# Editing a minibinder against a bacterial heptose phosphatase

A surface that mixes charged and hydrophobic groups poses a chemical problem: a binder must cover the greasy parts while compensating any charges it deprives of water. The site considered here, on bacterial D,D-heptose 1,7-bisphosphate phosphatase, was such a surface. A helix rich in lysine and glutamate lay beside a short strand bearing aromatic side chains.

Target sequence: MNKSFFSRLRVILLDRDGVINQEPGPILNPDQFAMIPRSAEAVARINKKGWKCFVITNQAAIARGDLTKEVFEQITKKMHLELQMVGAHIDGQYFCPHHPDWKNGRRQTNSLPCLCRKPGTGMLEKASSDHGFVPQEAVFIGDTTTDFLAAADWGTSSIGVLTGNGGQDDKTSVFPNYWSDDLWSAVDFLLKNSD

Starting binder, 92 residues: MGKTLFLVSFEDEDGNSYRLEVMKYKRKDGEDGYALFISKINNIEKESVPVQHTIEIRLSEEEAEEMVEIVKEIAEKVESLGYKVLKIEDSN

This is the structural model for those sequences.
Amino acid sequence: MNKSFFSRLRVILLDRDGVINQEPGPILNPDQFAMIPRSAEAVARINKKGWKCFVITNQAAIARGDLTKEVFEQITKKMHLELQMVGAHIDGQYFCPHHPDWKNGRRQTNSLPCLCRKPGTGMLEKASSDHGFVPQEAVFIGDTTTDFLAAADWGTSSIGVLTGNGGQDDKTSVFPNYWSDDLWSAVDFLLKNSD
Amino acid sequence: MGKTLFLVSFEDEDGNSYRLEVMKYKRKDGEDGYALFISKINNIEKESVPVQHTIEIRLSEEEAEEMVEIVKEIAEKVESLGYKVLKIEDSN
């Protein structure tokens, strides 16, 4: 990432699972949601810099019937409470409740792809349209190769974190522009190079 | 890990859903906290990209008691305006 990138940066795009919160398995209820150490503080530093912060998350458990909209709202509420403890906030959450093999808790075949599921770019495009930024003003922080491919296809830079899947999901061959140990370290790197 | 003091959830005419919830919770220091949660999820069957926005407003205990009464009035108004009420939860 070069000097032009750091001078233009104003939007941080985050995967949720494996980046903000731990992902030892599927997150299907609030009791399974646990912050990765210093993730809330990392978001607070994003906020204090004046950067906007959006969550971009696949939630295919909704399509599989393992997660309801109500329980998803409860998980989101817990995330916001954890963030609020250090004065942090998220500016919006974009999520995909779809899966090509599932709808309403039942398997399906021959479905058309949805517009939002990563590595597709629909959630990134929607956040950009809603908040008036361009890919060159943003960075995507993710833990999967699907995150890195979505970022590359949309034209934004990406940072891979070693938490969660650590880029070892094997779903694409795309690498991030930079690696960090966790969200805190990724944000620290961005801030140090943007001063 | 909290207790809902009062909650109303409803849909508008376009199928967007709204949630207003006053809750009591335990902070990490063991003290009681109170909050108003406001959230909106756009219509996931019509929108190509679902979006959720959530606002949390911290409240004092006294403010939470007042906010419960305000949200109860909002719940009544929502019904009178013809919105579809999805859920009401009252801890009392």

The binder's sheet lay across the target helix running from K69 to M85, while its fourth strand and the preceding loop made backbone hydrogen bonds with target Q93 and F95. All structures and binding effects described here were computed rather than measured.

Each step made one edit to the reference, meaning the best design up to that point, and ranked the variant against it.

## Step 1: E21R

Binder E21, on strand 2, lay against target K77 and formed a salt bridge with it. With arginine in its place, binding was expected to be weaker than the reference's. The variant could not be placed reliably on the target, so its contacts were uncertain. The edit probably turned attraction into repulsion, and it was discarded.

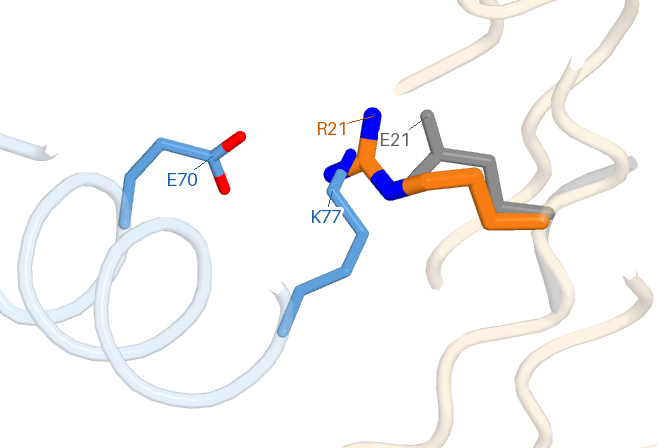
E21R overlaid on the reference pose near target E70 and K77, with the old side chain gray, the new one orange and target residues blue. The close-ups each come from a single predicted structure, whose polar contacts are dashed; the text goes by what most predictions agree on, which may be fewer bonds.

## Step 2: S48E

Binder S48, a loop residue touching target L115, became glutamate. Relative to the reference, this made a better predicted binder, and the edit was kept. E48 still touched L115, while binder I41 and I44 gained contacts with target F72 and P97, respectively. The loop may have settled more closely against the target.

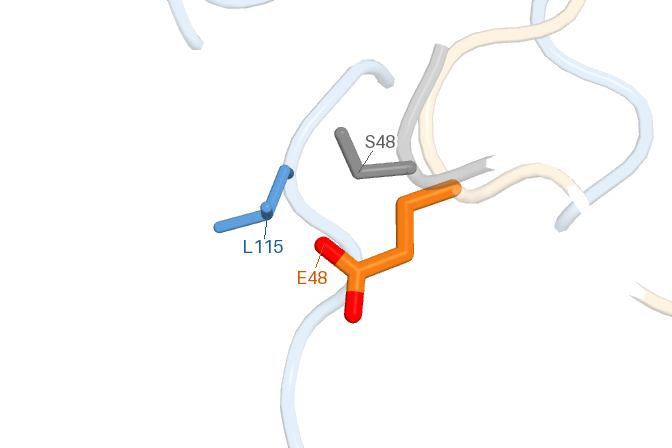
S48E beside target L115.

## Step 3: I41M

On strand 3, binder I41 rested against target K69, F72 and F95. Carrying methionine there, the binder was predicted to improve on the reference, and I41M was carried forward. M41 kept those neighbors and also reached target E73. Its longer, unbranched side chain probably fitted better between the helix and the aromatic rings.

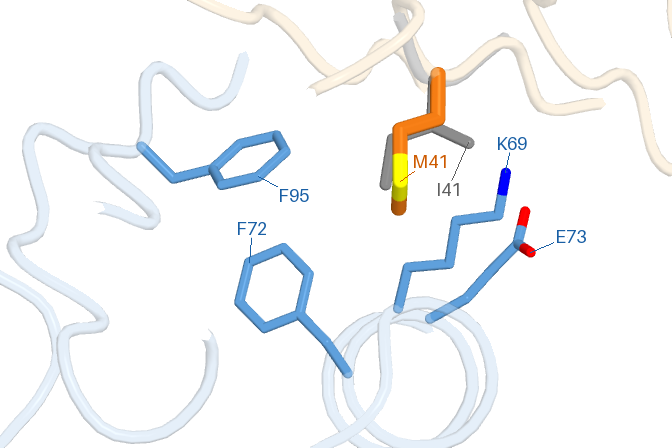
I41M among target K69, F72, E73 and F95.

## Step 4: R58Y

Binder R58, on strand 4, only grazed target Q84. Were tyrosine adopted instead, the target was expected to be held about equally tightly, so the reference stood. Y58 packed against Q84, while binder E56 left that residue to hydrogen-bond with target H80. The gains and losses may have cancelled.

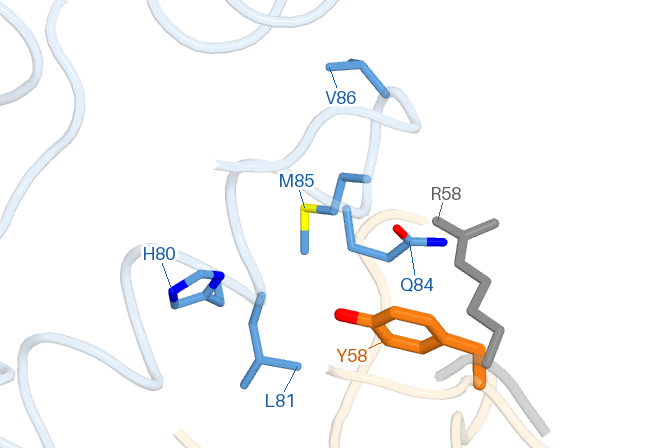
R58Y with target H80, L81, Q84, M85 and V86.

## Step 5: E21D

Aspartate shortened binder E21, the salt-bridge partner of target K77, by one methylene group. The predicted effect on affinity was detrimental, and glutamate stayed. D21 preserved the salt bridge but no longer lay along the lysine, and binder I44 lost target P97. Side-chain reach apparently mattered as well as charge.

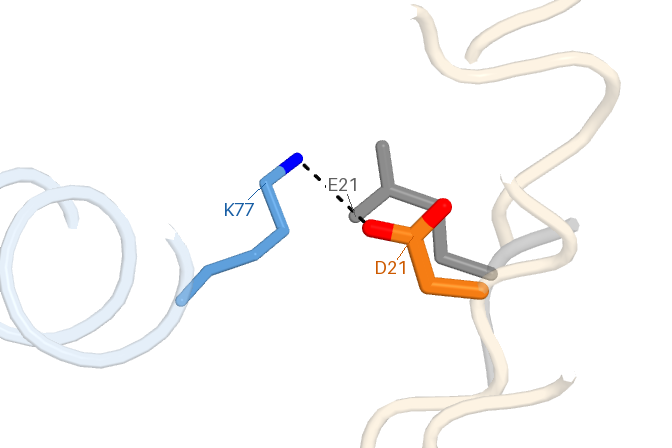
E21D beside target K77.

## Step 6: K87N

Binder K87, on strand 5, formed a salt bridge with target E70. For the asparagine variant, binding was expected to be on par with the reference's, and the edit was not kept. N87 found no lasting partner, and binder I44 and E56 lost target P97 and Q84, respectively. The bridge probably contributed little, as is common when water competes for both charges.

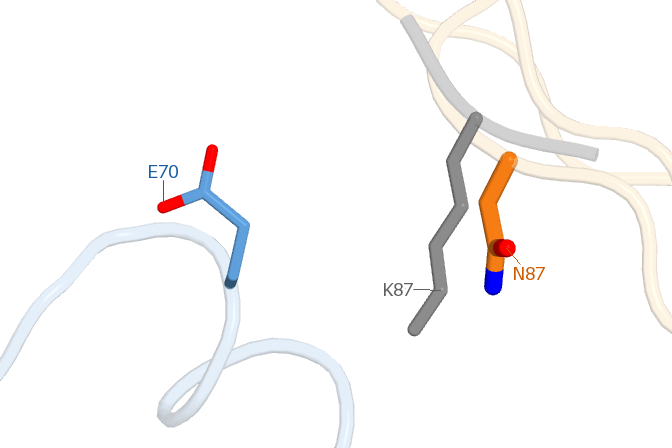
K87N near target E70.

## Step 7: Y25K

Binder Y25, on strand 2, leaned on target L81 and was changed to lysine. This made a poorer predicted binder than the reference, so tyrosine remained. K25 lost L81 and merely brushed target Q84, while binder I44 lost target P97. A flexible, charged chain was probably a poor substitute for a ring covering leucine.

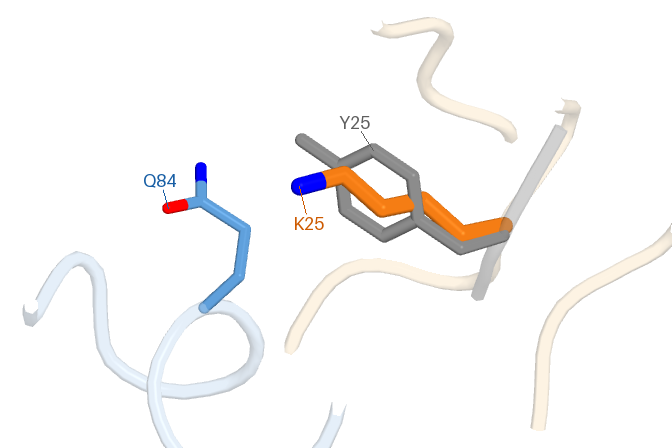
Y25K near target Q84, with the earlier binder overlaid on the new pose.

## Step 8: R58E

Glutamate reversed the charge of binder R58, which had only a glancing contact with target Q84. Carrying R58E, the binder was greatly improved in predicted binding and became the reference.

E58 itself hardly touched Q84. Elsewhere, binder Y25 gained target M85, binder F37 gained target Q84, and binder E56 exchanged Q84 for a hydrogen bond to target H80. Since tyrosine had removed the positive charge without benefit, the negative charge may have mattered, but the contacts did not explain so large a gain.

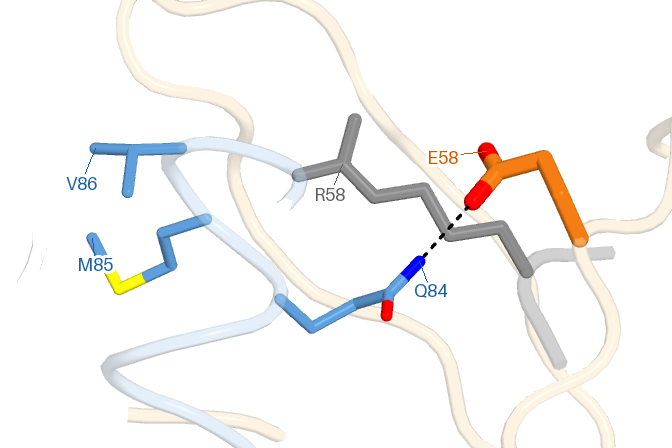
R58E with target Q84, M85 and V86.

## Step 9: M41N

Binder M41 nestled among target K69, F72, E73 and F95. Were asparagine adopted, the target was predicted to be held far more weakly, so methionine stayed. N41 hydrogen-bonded to E73 but gave up the packing. Binder S17 and Q52 also lost hydrogen bonds, and binder V49 lost target G122. A short polar group probably could not fill a space suited to isoleucine or methionine.

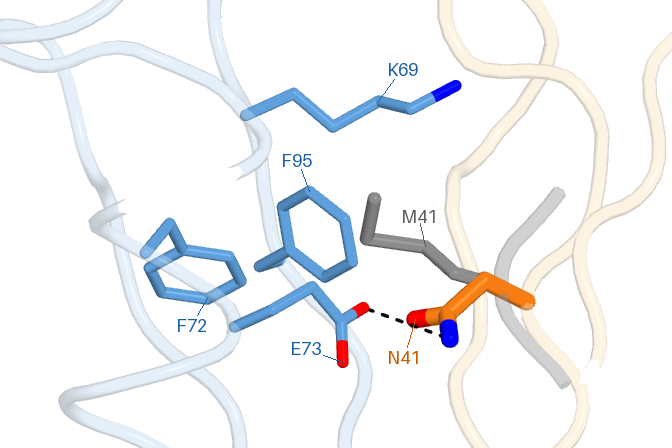
M41N among target K69, F72, E73 and F95.

## Step 10: S17L

Leucine replaced binder S17, a strand 2 residue then hydrogen-bonded to target E73. The computed effect on affinity was strongly detrimental, and the edit was dropped. No dependable model of the complex emerged. Leucine's side chain cannot form that bond, and its bulk may have crowded the charged face of the helix.

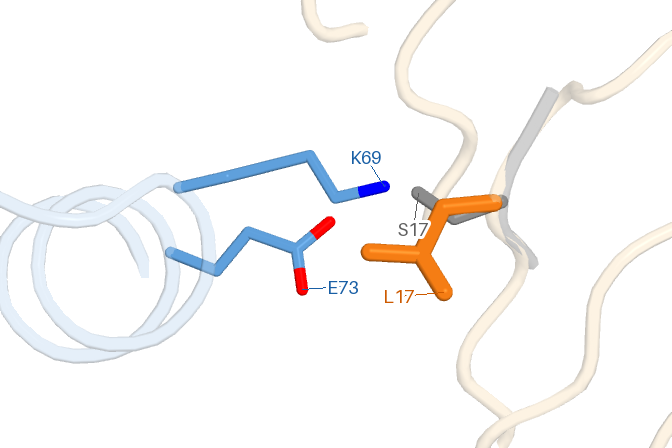
S17L overlaid on the reference pose near target K69 and E73.

## Step 11: P50Q

Binder P50, in the loop before strand 4, touched target F95 and P97 and shared a backbone hydrogen bond with F95. For the glutamine variant, binding was expected to be far weaker than the reference's, and proline was retained.

Q50 nevertheless kept all those contacts. Elsewhere, binder R19 and M23 gained target E73 and L81, while binder S17, F37 and M41 lost target E73, Q84 and F72, respectively. The longer side chain may have shifted the binder, although its own contacts offered no explanation.

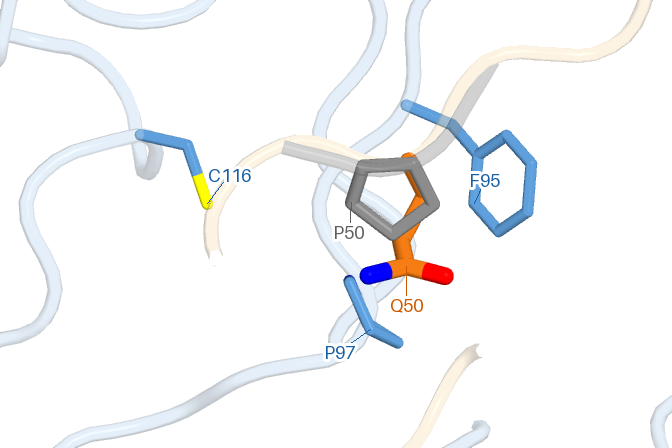
P50Q with target F95, P97 and C116.

## Step 12: E21I

Binder E21, which both packed and paired with target K77, became isoleucine. Relative to the reference, this made a much poorer predicted binder, which was set aside. I21 still lay against K77 but could form no salt bridge. A new bridge between binder R19 and target E73 apparently failed to compensate for leaving the lysine unpaired.

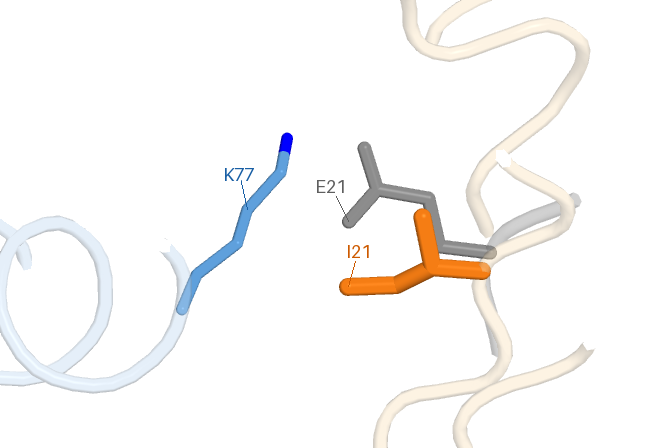
E21I beside target K77.

## Step 13: E56A

On strand 4, binder E56 hydrogen-bonded to target H80. Carrying alanine instead, the binder was predicted to improve on the reference, and E56A was kept. A56 lost the bond and only skimmed target Q84, so new contacts did not explain the gain. Perhaps confining and partly dehydrating the glutamate had cost more than its hydrogen bond returned.

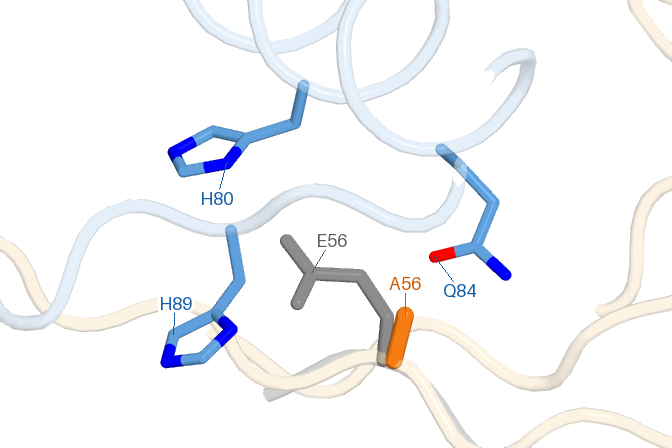
E56A with target H80, Q84 and H89.

## Step 14: E21Q

Glutamine preserved the approximate shape of binder E21 while removing the charge that paired with target K77. Were it adopted, the target was expected to be held much more weakly, so the reference stood. The variant's bound arrangement was uncertain, but the result suggested that a neutral amide could not replace the carboxylate.

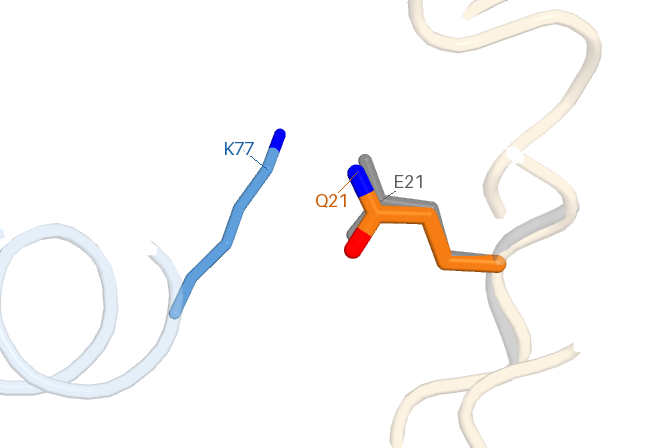
E21Q overlaid on the reference pose beside target K77.

## Step 15: Y25E

Glutamate replaced binder Y25, which by then contacted target L81, Q84 and M85 and hydrogen-bonded to Q84. The predicted effect on affinity was detrimental, and the edit was rejected. E25 scarcely reached L81 and Q84. With both charges having fared worse here, loss of the ring's packing was the likely common cause.

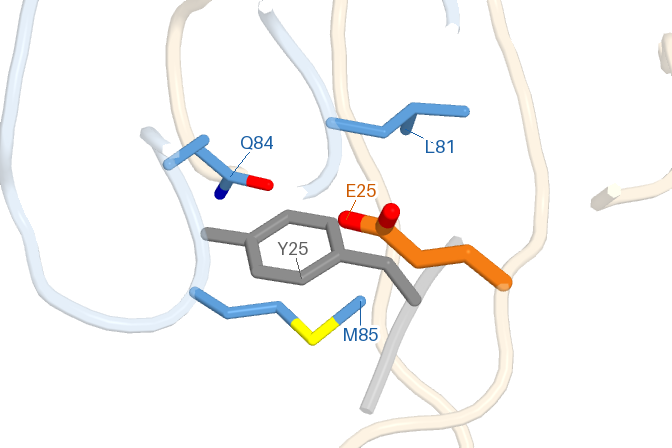
Y25E with target L81, Q84 and M85.

## Step 16: E21K

Binder E21, still salt-bridged to target K77, was changed to lysine. Binding was expected to be far weaker than the reference's, and glutamate again remained. No trustworthy pose was obtained. As with arginine, the probable cause was a lost ion pair compounded by repulsion between positive charges.

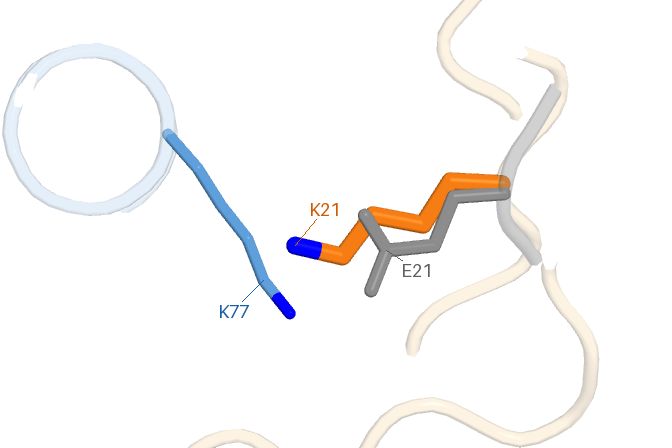
E21K overlaid on the reference pose beside target K77.

## Step 17: R19S

Binder R19, on strand 2, held its positive charge close to that of target K77. Changing it to serine made a better predicted binder than the reference, and R19S was carried forward.

S19 hydrogen-bonded to target E73 and K77. Binder K28 gained a salt bridge with target E82, and binder I44 and Q52 gained packing. Binder E21 and M23 stopped packing against K77, and binder Y25 lost its hydrogen bond to target Q84. The small hydroxyl side chain probably relieved repulsion while serving both an acidic and a basic neighbor.

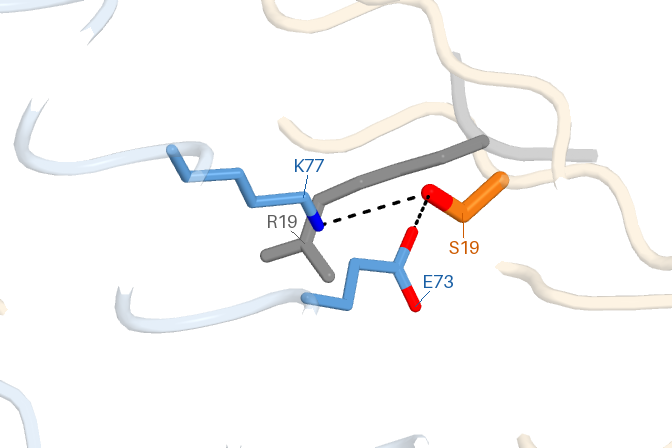
R19S with target E73 and K77.

## Step 18: P50G

Glycine removed the ring of binder P50, which rested on target F95 and P97. Carrying P50G, the binder was essentially unchanged in predicted binding, and the reference stood.

G50 lost the packing but kept the backbone hydrogen bond to F95. Binder E48, V49 and V51 found new contacts, while binder M41 and V49 lost others. The ring thus seemed dispensable, suggesting that glutamine's penalty had come from the side chain it added.

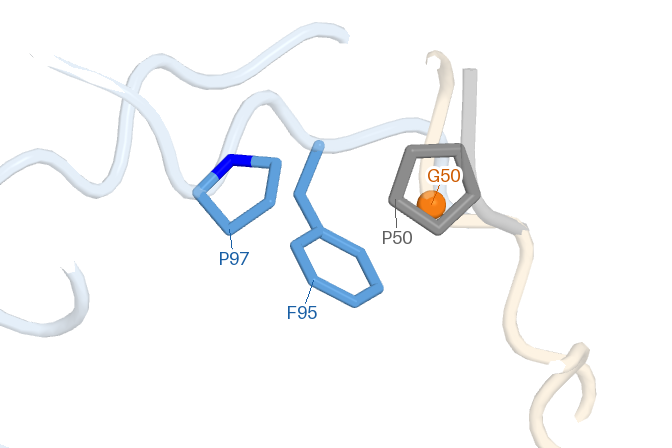
P50G beside target F95 and P97.

## The design carrying R19S, I41M, S48E, E56A and R58E

The best design overall was the reference established in step 17. It ranked far above the start in predicted binding, and its interface was modelled with confidence.

Final sequence: MGKTLFLVSFEDEDGNSYSLEVMKYKRKDGEDGYALFISKMNNIEKEEVPVQHTIAIELSEEEAEEMVEIVKEIAEKVESLGYKVLKIEDSN

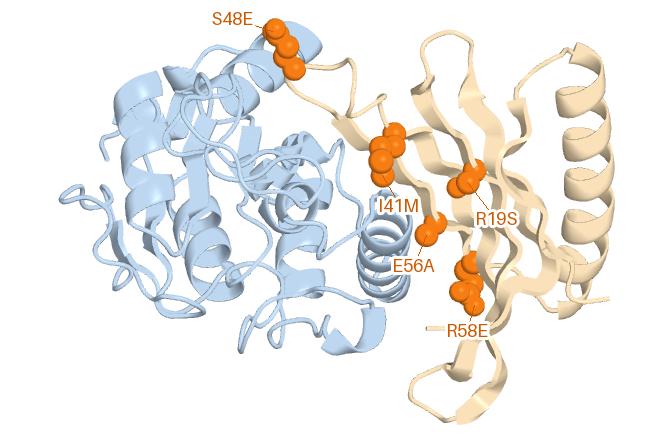
The whole final complex, with the target pale blue, the binder pale orange and side chains that differ from the start as orange spheres.

## What the predictions favored

At the charged part of the target helix, the predictions favored glutamate at binder position 21, opposite target K77. Shorter, neutral and positive replacements all fared worse. Nearby, small polar serine was preferred to arginine at binder position 19 and to leucine at 17.

The hydrophobic patches called for hydrophobic cover: methionine at binder position 41 against target F72 and F95, and tyrosine at 25 against target L81 and M85. Binder positions 50 and 52 supplied backbone pairing with the target strand, and position 50 accepted proline or glycine. Toward the edges, glutamate was favored at binder positions 48 and 58 and alanine at 56, for less certain reasons, while the salt bridge from binder K87 appeared optional.

The changes to avoid, by these predictions, were positive charge beside target K77 and, on the binder, loss of the carboxylate at 21, hydrophobic bulk at 17, charge at 25, a short polar side chain at 41 and glutamine at 50.